Designing a minibinder against a Bacteroidota DUF1643 protein

The target is a DUF1643 domain-containing protein from Bacteroidota, and the sequence used here may be just one domain of it.

Target: MELFNSITKTAVISDCKKYRYELSRVWDDTKPKVLFIMHNPSTADANDDDPTIRRCIGFARKWGYGGIYVGNLIPYRCTDPKELLSIPFDVAIGHPFSNTVHINKMADICSLHVLAYGNPAINICLLELFDDRWHYLKLTKAGNPGHPLYLKGDLTPKKLRS

Starting binder: MTPEEAKEVIDEILEEFREEYLRENPVTEEEIKKIKRNNPLAKASFRIIAIPQFIAQGLTKEEAKAELRKYKERFYEAAAELVKMAR

Structure prediction before any mutation:
């Protein structure tokens, strides 16, 4: 039973506000949760749902899940991922290994793990890094897990490896 | 260097960090398996940022390794946390 249409919203944002390591939206804590991994966070904060977050919630509700967790390959907050190529390396990468710890924590909470990071700026193979735990909704023409905003709402998760 | 060479440098340096850490901080095989499952995110983030920037800067392999080695202590801090979570 949901608690009066409420969604519990959390985020873990760095003190300097440049990095977001975690975001969650939970509407039924008795149900399993879904982890989505995207490319990098938008500038939205803990209480704002951008269109991408709303799309992920929609998918998880259709699949019978009680919440989402969102992680990113790059924790740096920006609207245009091309900006990551023009700023200093140490700023763009941030604390790269803390991001891994945060993603591990969220992955342990969630029972479904979905890659949704779209096409990186350089066409490089990232899928080879992920094991059979991971899923995707649809691959782009370039072979990357599609970003949620550009996918049909009726897709279901497919295992990365069969 | 080429994108493939940059990828190899990233993999080499992150593996160097891991091997050195584990030599000084032994863990069980079960704990290693848990840690390895979560390693791909750091590799992915470095590939996305380091490869295009290192190529644009014209770095040699040695210069790229030197840049990556600056993150050794940050790796160790996170590795300690990952081992703790695996136990």
């Amino acid at each position: 039973m949901e608690l009066f249409n409420s969604i519990t919203k959390t985020a873990v944002i760095s003190d300097c506000k440049k990095y977001r390591y975690e975001l969650s939206r939970v509407w039924d804590d008795t149900k399993p949760k879904v982890l989505f991994i995207m490319h990098n966070p938008s500038t939205a904060d803990a209480n704002d749902d951008d269109p991408t977050i709303r799309r992920c919630i929609g998918f998880a509700r259709k699949w019978g899940y009680g919440g989402i967790y969102v992680g990113n390959l790059i924790p740096y907050r920006c609207t245009d991922p091309k900006e990551l190529l023009s700023i200093p390396f140490d700023v763009a990468i941030g604390h790269p290994f803390s991001n891994t710890v945060h993603i591990n924590k969220m992955a342990d909470i969630c029972s479904l793990h979905v890659l949704a990071y779209g096409n990186p700026a350089i066409n490089i193979c990232l899928l080879e890094l992920f094991d059979d735990r991971w899923h995707y909704l649809k691959l782009t023409k370039a072979g990357n897990p599609g970003h949620p905003l550009y996918l049909k709402g009726d897709l279901t998760p497919k295992k990365l490896r069969s | 260097m080429t994108p493939e060479e940059a990828k190899e440098v990233i993999d080499e340096i992150l593996e160097e960090f891991r091997e050195e850490y584990l030599r000084e901080n032994p863990v069980t095989e079960e704990e290693i398996k848990k840690i390895k499952r979560n390693n791909p995110l750091a590799k992915a983030s470095f590939r996305i940022i380091a490869i295009p920037q290192f190529i644009a800067q014209g770095l040699t392999k040695e210069e790229a390794k030197a840049e990556l080695r600056k993150y050794k202590e940050r790796f160790y801090e996170a590795a300690a946390e990952l081992v703790k979570m695996a136990r």

The site is a largely hydrophobic surface of helices and loops, including target L73, I74, F89, I93, F97, L126 and L129, with polar residues such as N104 and E128 alongside. The 87-residue binder meets it mainly through helices 2 and 3. All structures and binding outcomes below come from a prediction model, not from experiment. Each trial makes one or more swaps in the binder and is compared with the best design so far.

Trial 1. Q53→F, in helix 2, leaves predicted binding unchanged. The glutamine hydrogen-bonds to the backbone of target L84, I87 and F89. Phenylalanine cannot do this, though it still lies against F89, and binder F46 and F54 lose touch with that ring. Nonpolar contact may offset the lost bonds. The starting design stays.

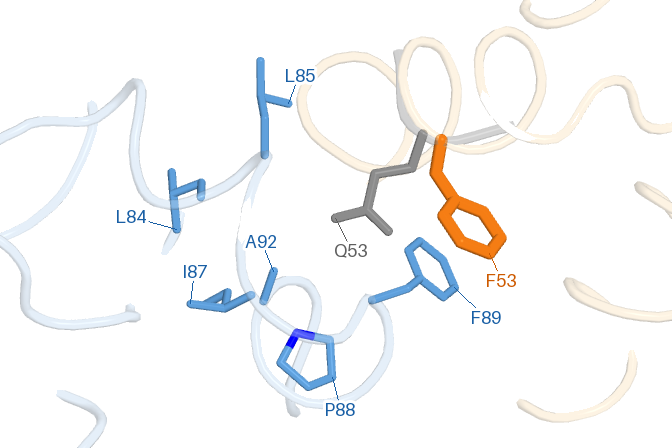
Q53→F beside target L84, I87 and F89, with the old side chain gray, the new one orange and target residues blue. Each close-up shows one of several predicted models, with close polar atoms joined by dashes; the text counts only contacts that most of the models share.

Trial 2. With R37→I in helix 2, computed binding holds level. The arginine forms a salt bridge with target D131 but also sits near the like-charged R133, whereas isoleucine makes no lasting contact. Losing an attraction and a repulsion together may roughly cancel out. The swap is not kept.

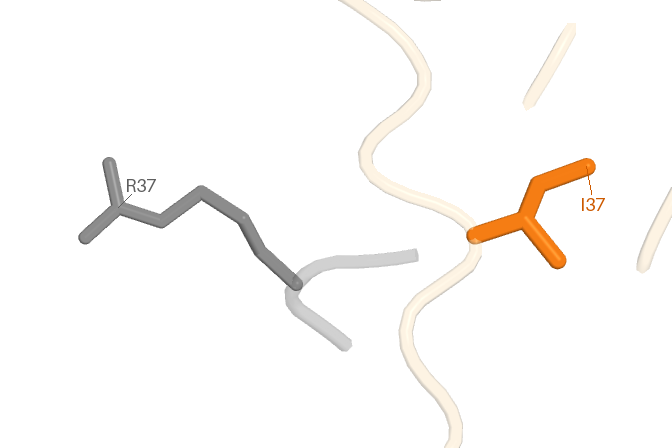
R37→I, with the old binder laid onto the new pose and no target residue near enough to draw.

Trial 3. L14→W, in helix 1, reduces predicted binding. Both side chains touch target F97, but with tryptophan, binder I49 loses target I93 and binder F54 loses target F89. The larger ring may unsettle the packing further along the interface, so leucine stays.

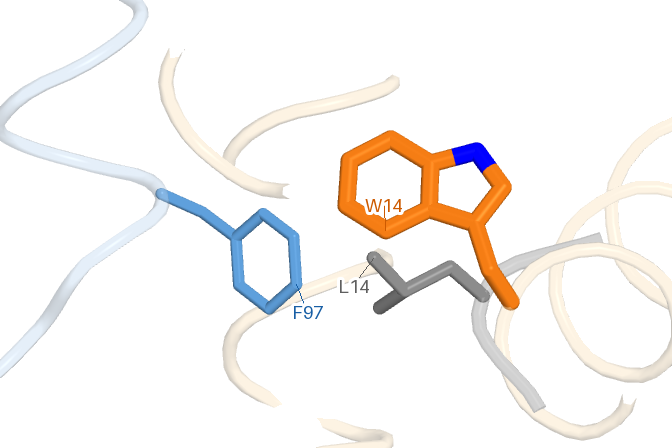
L14→W next to target F97.

Trial 4. Computed binding goes down with S45→V, in helix 2. Serine only grazes target L73, I74, I93 and P96, while valine presses against the last three. Added hydrophobic contact often helps, but this spot may be too tight for a larger side chain. Serine is retained.

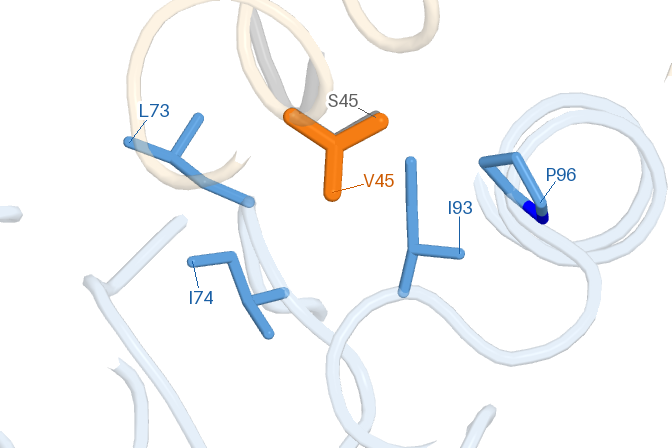
S45→V among target L73, I74, I93 and P96.

Trial 5. S45→L, P52→F and Q53→M together make the binder far less likely to bind, by the model. In helix 2, leucine reaches target L73 and N99, phenylalanine adds target A121 to the proline's partners L85 and I122, and methionine gives up the glutamine's backbone hydrogen bonds. Crowding at position 45 would fit trial 4, but no one swap can be blamed. All are dropped.

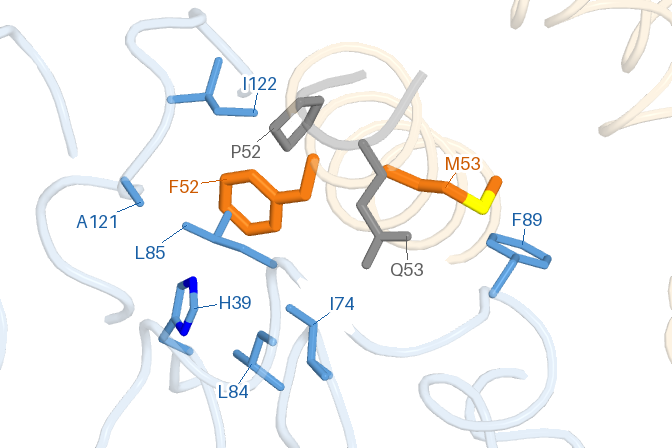
Q53→M and P52→F near target L84, L85, F89, A121 and I122.

Trial 6. R37→T, N38→S and I49→M, all in helix 2, make no real difference to predicted binding. The shorter residues at 37 and 38 lose the salt bridge to target D131 and the hydrogen bonds to target N104 and R133. Methionine keeps the isoleucine's hydrophobic partners, target I74, L84, F89, A92 and I93, suggesting that this pocket accepts either shape. None is carried forward.

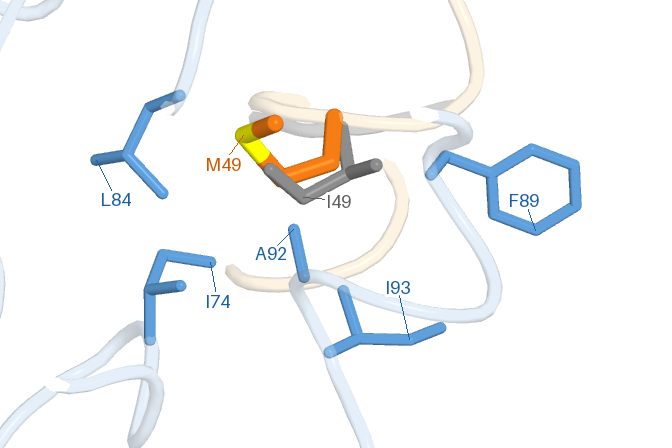
I49→M among target I74, L84, F89, A92 and I93.

Trial 7. A44→V, in helix 2, lowers computed binding. Alanine lightly brushes target L73, L126 and L129. Valine contacts these more fully and reaches F130, while binder R37 loses its salt bridge to target D131. The branched side chain may wedge the surfaces apart, and alanine stays.

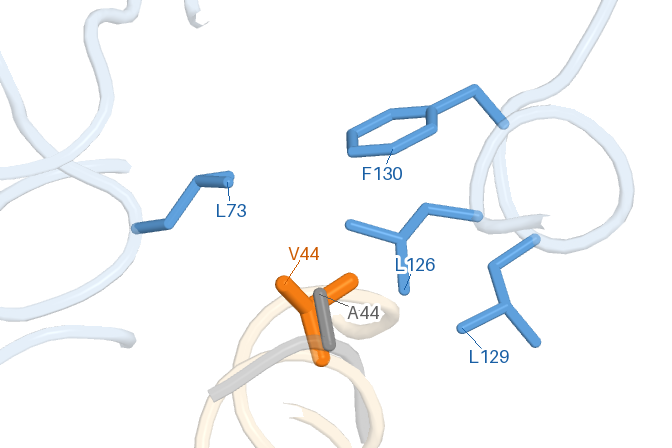
A44→V facing target L73, L126, L129 and F130.

Trial 8. Predicted binding is reduced by N38→S and I48→G in helix 2, combined with M85→Q in helix 3. Serine again loses the asparagine's hydrogen bonds, while glutamine forms new ones to target N104 and the V101 backbone. Glycine removes a side chain that nestles against target H39, L73, I74 and L126. That gap is a plausible cause, though the swap is not tested alone. The set is discarded.

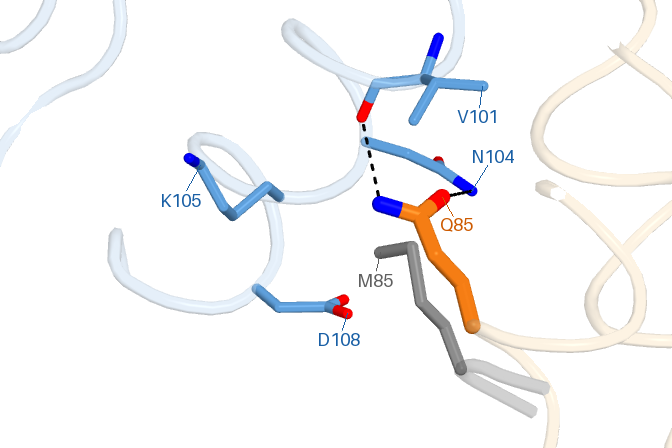
M85→Q near target V101, N104, K105 and D108.

Trial 9. A44→R sends computed binding sharply down. Arginine lies against target L126 and L129 without finding a salt bridge, and binder I48 loses target H39. A long, charged side chain seems to suit this hydrophobic spot even less than valine does. Alanine again stays.

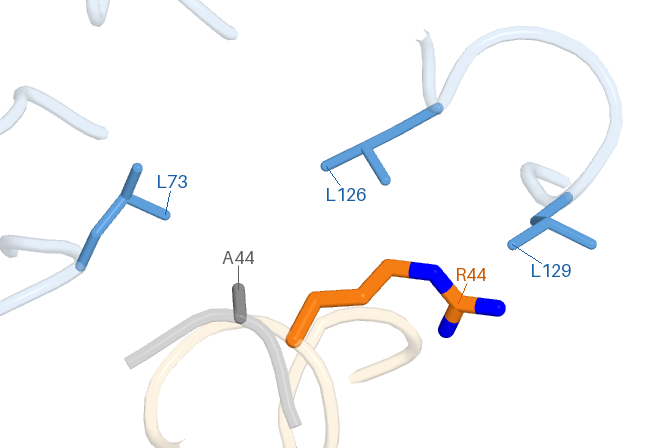
A44→R beside target L73, L126 and L129.

Trial 10. After E77→D, in helix 3, the design is about as likely to bind, by the model. Glutamate only skims target H95, and the shorter aspartate has no persistent partner, so little appears to be at stake. The swap is not adopted.

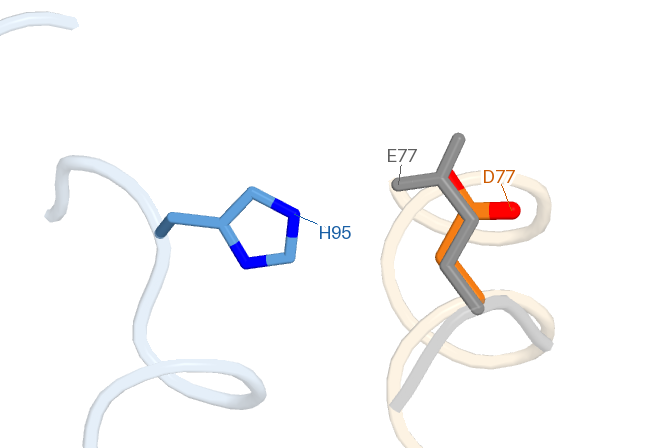
E77→D near target H95.

Trial 11. Y71→M, in helix 3, improves predicted binding. Methionine keeps the tyrosine's contacts with target F89 and I93 and adds D90. Elsewhere, binder F17 meets target F97, binder R37 switches its salt bridge from target D131 to D108, and binder N38 hydrogen-bonds to target T100. The flexible side chain may let the binder settle differently. This becomes the best design so far.

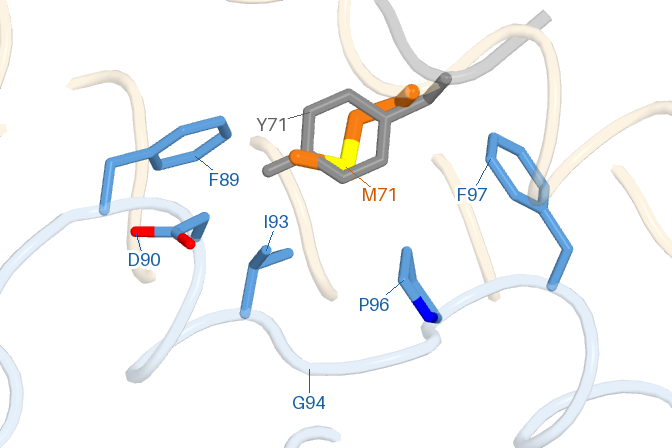
Y71→M beside target F89, D90 and I93.

Trial 12. With L14→A, A50→E and E81→H, one in each helix, computed binding goes down. Alanine no longer reaches target F97, glutamate puts a charge beside the nonpolar target F89 while hardly touching it, and histidine gains contact with F97. The binder also shifts on the target, making the effects hard to separate. None is kept.

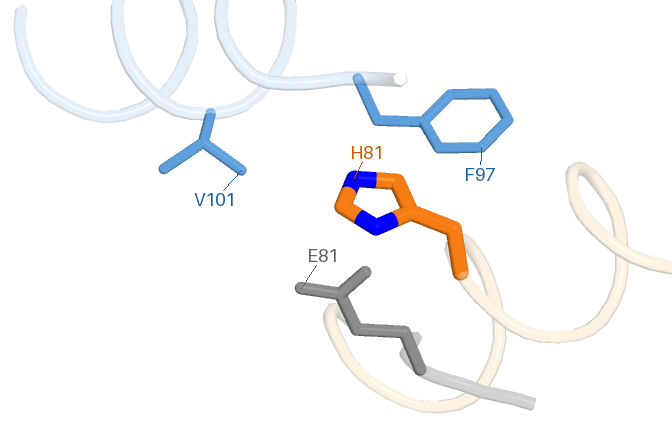
E81→H near target F97 and V101, with the old binder laid onto the new pose.

Trial 13. S45→M greatly reduces predicted binding. In the best design so far, this serine hydrogen-bonds to the backbone of target L73. Methionine trades that bond for contact with target L73, I74, P96 and N99, while binder I49 loses target L84. As with valine and leucine, there is probably too little room, and serine remains.

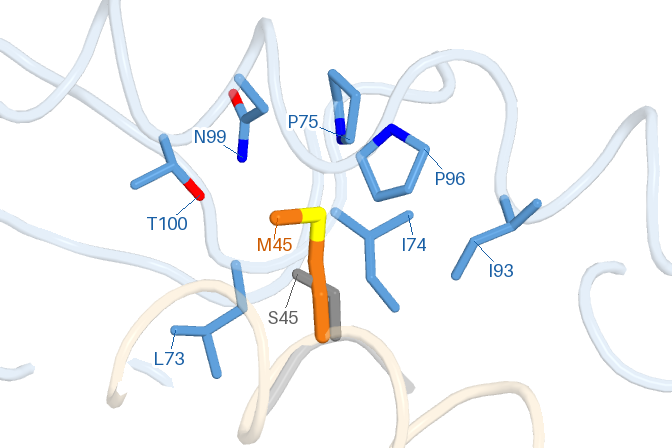
S45→M among target L73, I74, P96 and N99.

Trial 14. Computed binding falls steeply with P52→A. The proline ring rests against target L85 and I122, but alanine keeps only I122. Proline also restricts the backbone, so it may help shape this stretch of helix 2 as well as fill space. It is retained.

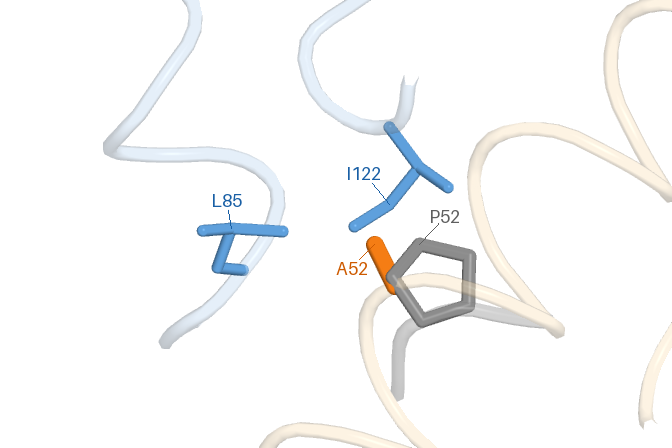
P52→A beside target L85 and I122.

Trial 15. N38→S, M71→Y and F75→Y make the binder more likely to bind, by the model. Serine gives up hydrogen bonds to target T100 and N104. In helix 3, the restored Y71 touches target F89, I93, P96 and F97, and Y75 keeps the phenylalanine's contact with F97. Binder K34 replaces R37 in the salt bridge to target D108. The contacts do not single out a cause, and all three swaps pass into the new best design so far.

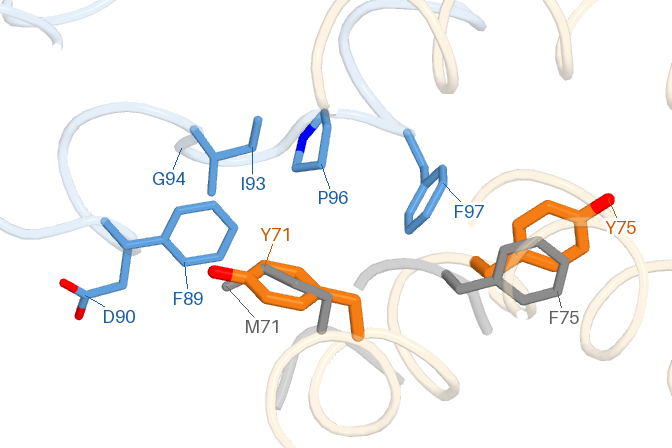
M71→Y and F75→Y near target F89, I93, P96 and F97.

Trial 16. I48→G, Q53→E and A78→G bring a large drop in computed binding. Glycine at 48 again vacates the patch around target L73, I74 and L126, and glycine at 78, in helix 3, scarcely reaches target F97. Glutamate lacks the amide that donates hydrogen bonds to the target backbone, and its charge may be repelled by the carbonyl oxygens there. The losses could be shared, and all three swaps are dropped.

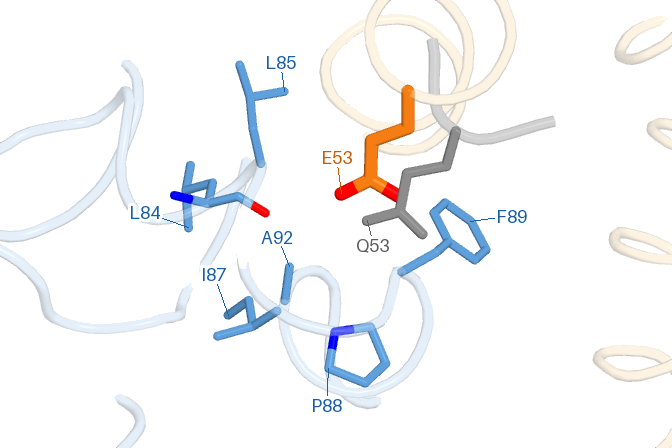
Q53→E beside target L84, L85, I87 and F89.

Trial 17. Predicted binding is improved by R74→Q, in helix 3. The arginine hydrogen-bonds to the backbone of target G94. Glutamine instead bonds to target H95 and the F97 backbone, and lies against both residues. Its shorter, neutral side chain can both donate and accept hydrogen bonds, which probably suits this turn of the target. This is now the best design so far.

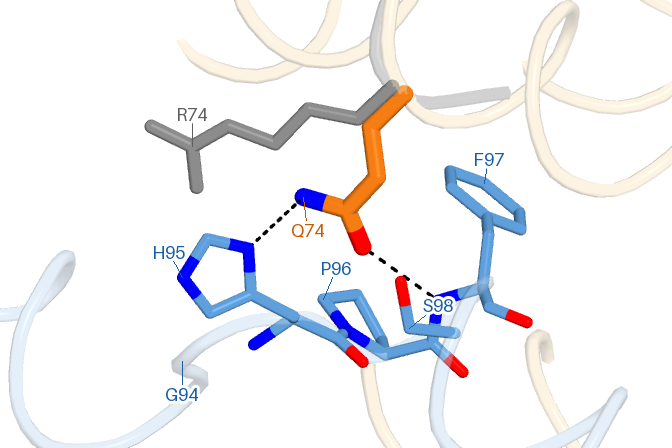
R74→Q beside target G94, H95 and F97.

Trial 18. A78→G on its own leaves computed binding about the same. The alanine's contact with target F97 fades to a light touch on F97 and V101. Its methyl group seems dispensable, which points toward the other two swaps as the trouble in trial 16. The swap is not kept.

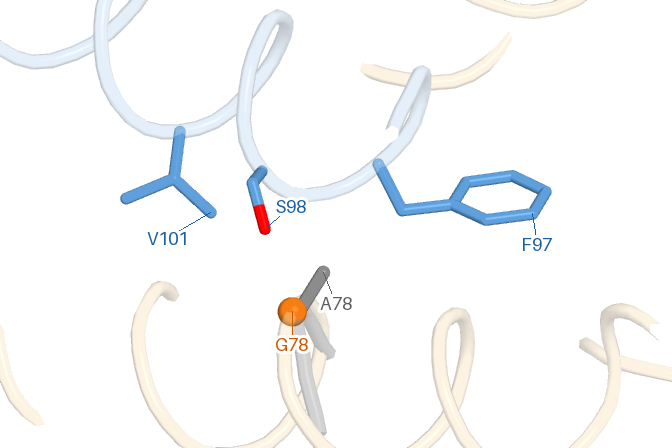
A78→G near target F97 and V101.

The best design overall is the one from trial 17. It differs from the start by N38→S, R74→Q and F75→Y, has a confidently modelled interface, and is predicted to bind far better.

Final binder: MTPEEAKEVIDEILEEFREEYLRENPVTEEEIKKIKRSNPLAKASFRIIAIPQFIAQGLTKEEAKAELRKYKEQYYEAAAELVKMAR

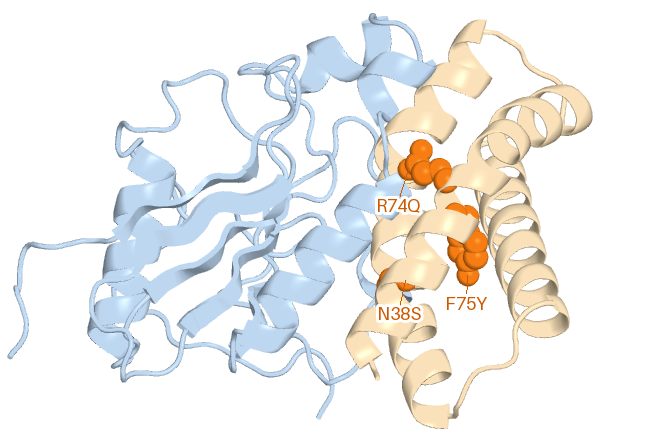
The final complex, with the target pale blue, the binder pale orange and side chains that differ from the start as orange spheres.

The predictions favor a close-fitting hydrophobic face on helix 2. Binder F46 and I49 cover the region around target F89 and I93, I48 fills the patch at target L73, I74 and L126, and P52 meets target L85 and I122. Positions 44 and 45 do best small, as alanine and serine. Around target F97, the favored arrangement has leucine at binder position 14 and tyrosine at 75, with another tyrosine at 71 beside target P96, although the tyrosines are supported only as part of a combination.

Among the polar positions, the model prefers glutamine to arginine at 74. Binder R47 and K7 pair with target E128 but are never varied, and glutamine at 53 bonds to the target backbone, though phenylalanine does about as well. Binder positions 37, 77 and 78 tolerate the single swaps tried. The predictions argue against extra bulk at 44 or 45, tryptophan at 14, alanine at 52 and, less directly, glycine at 48. On this surface, added contact often comes with weaker predicted binding, so a side chain's fit appears to matter more than how much it touches.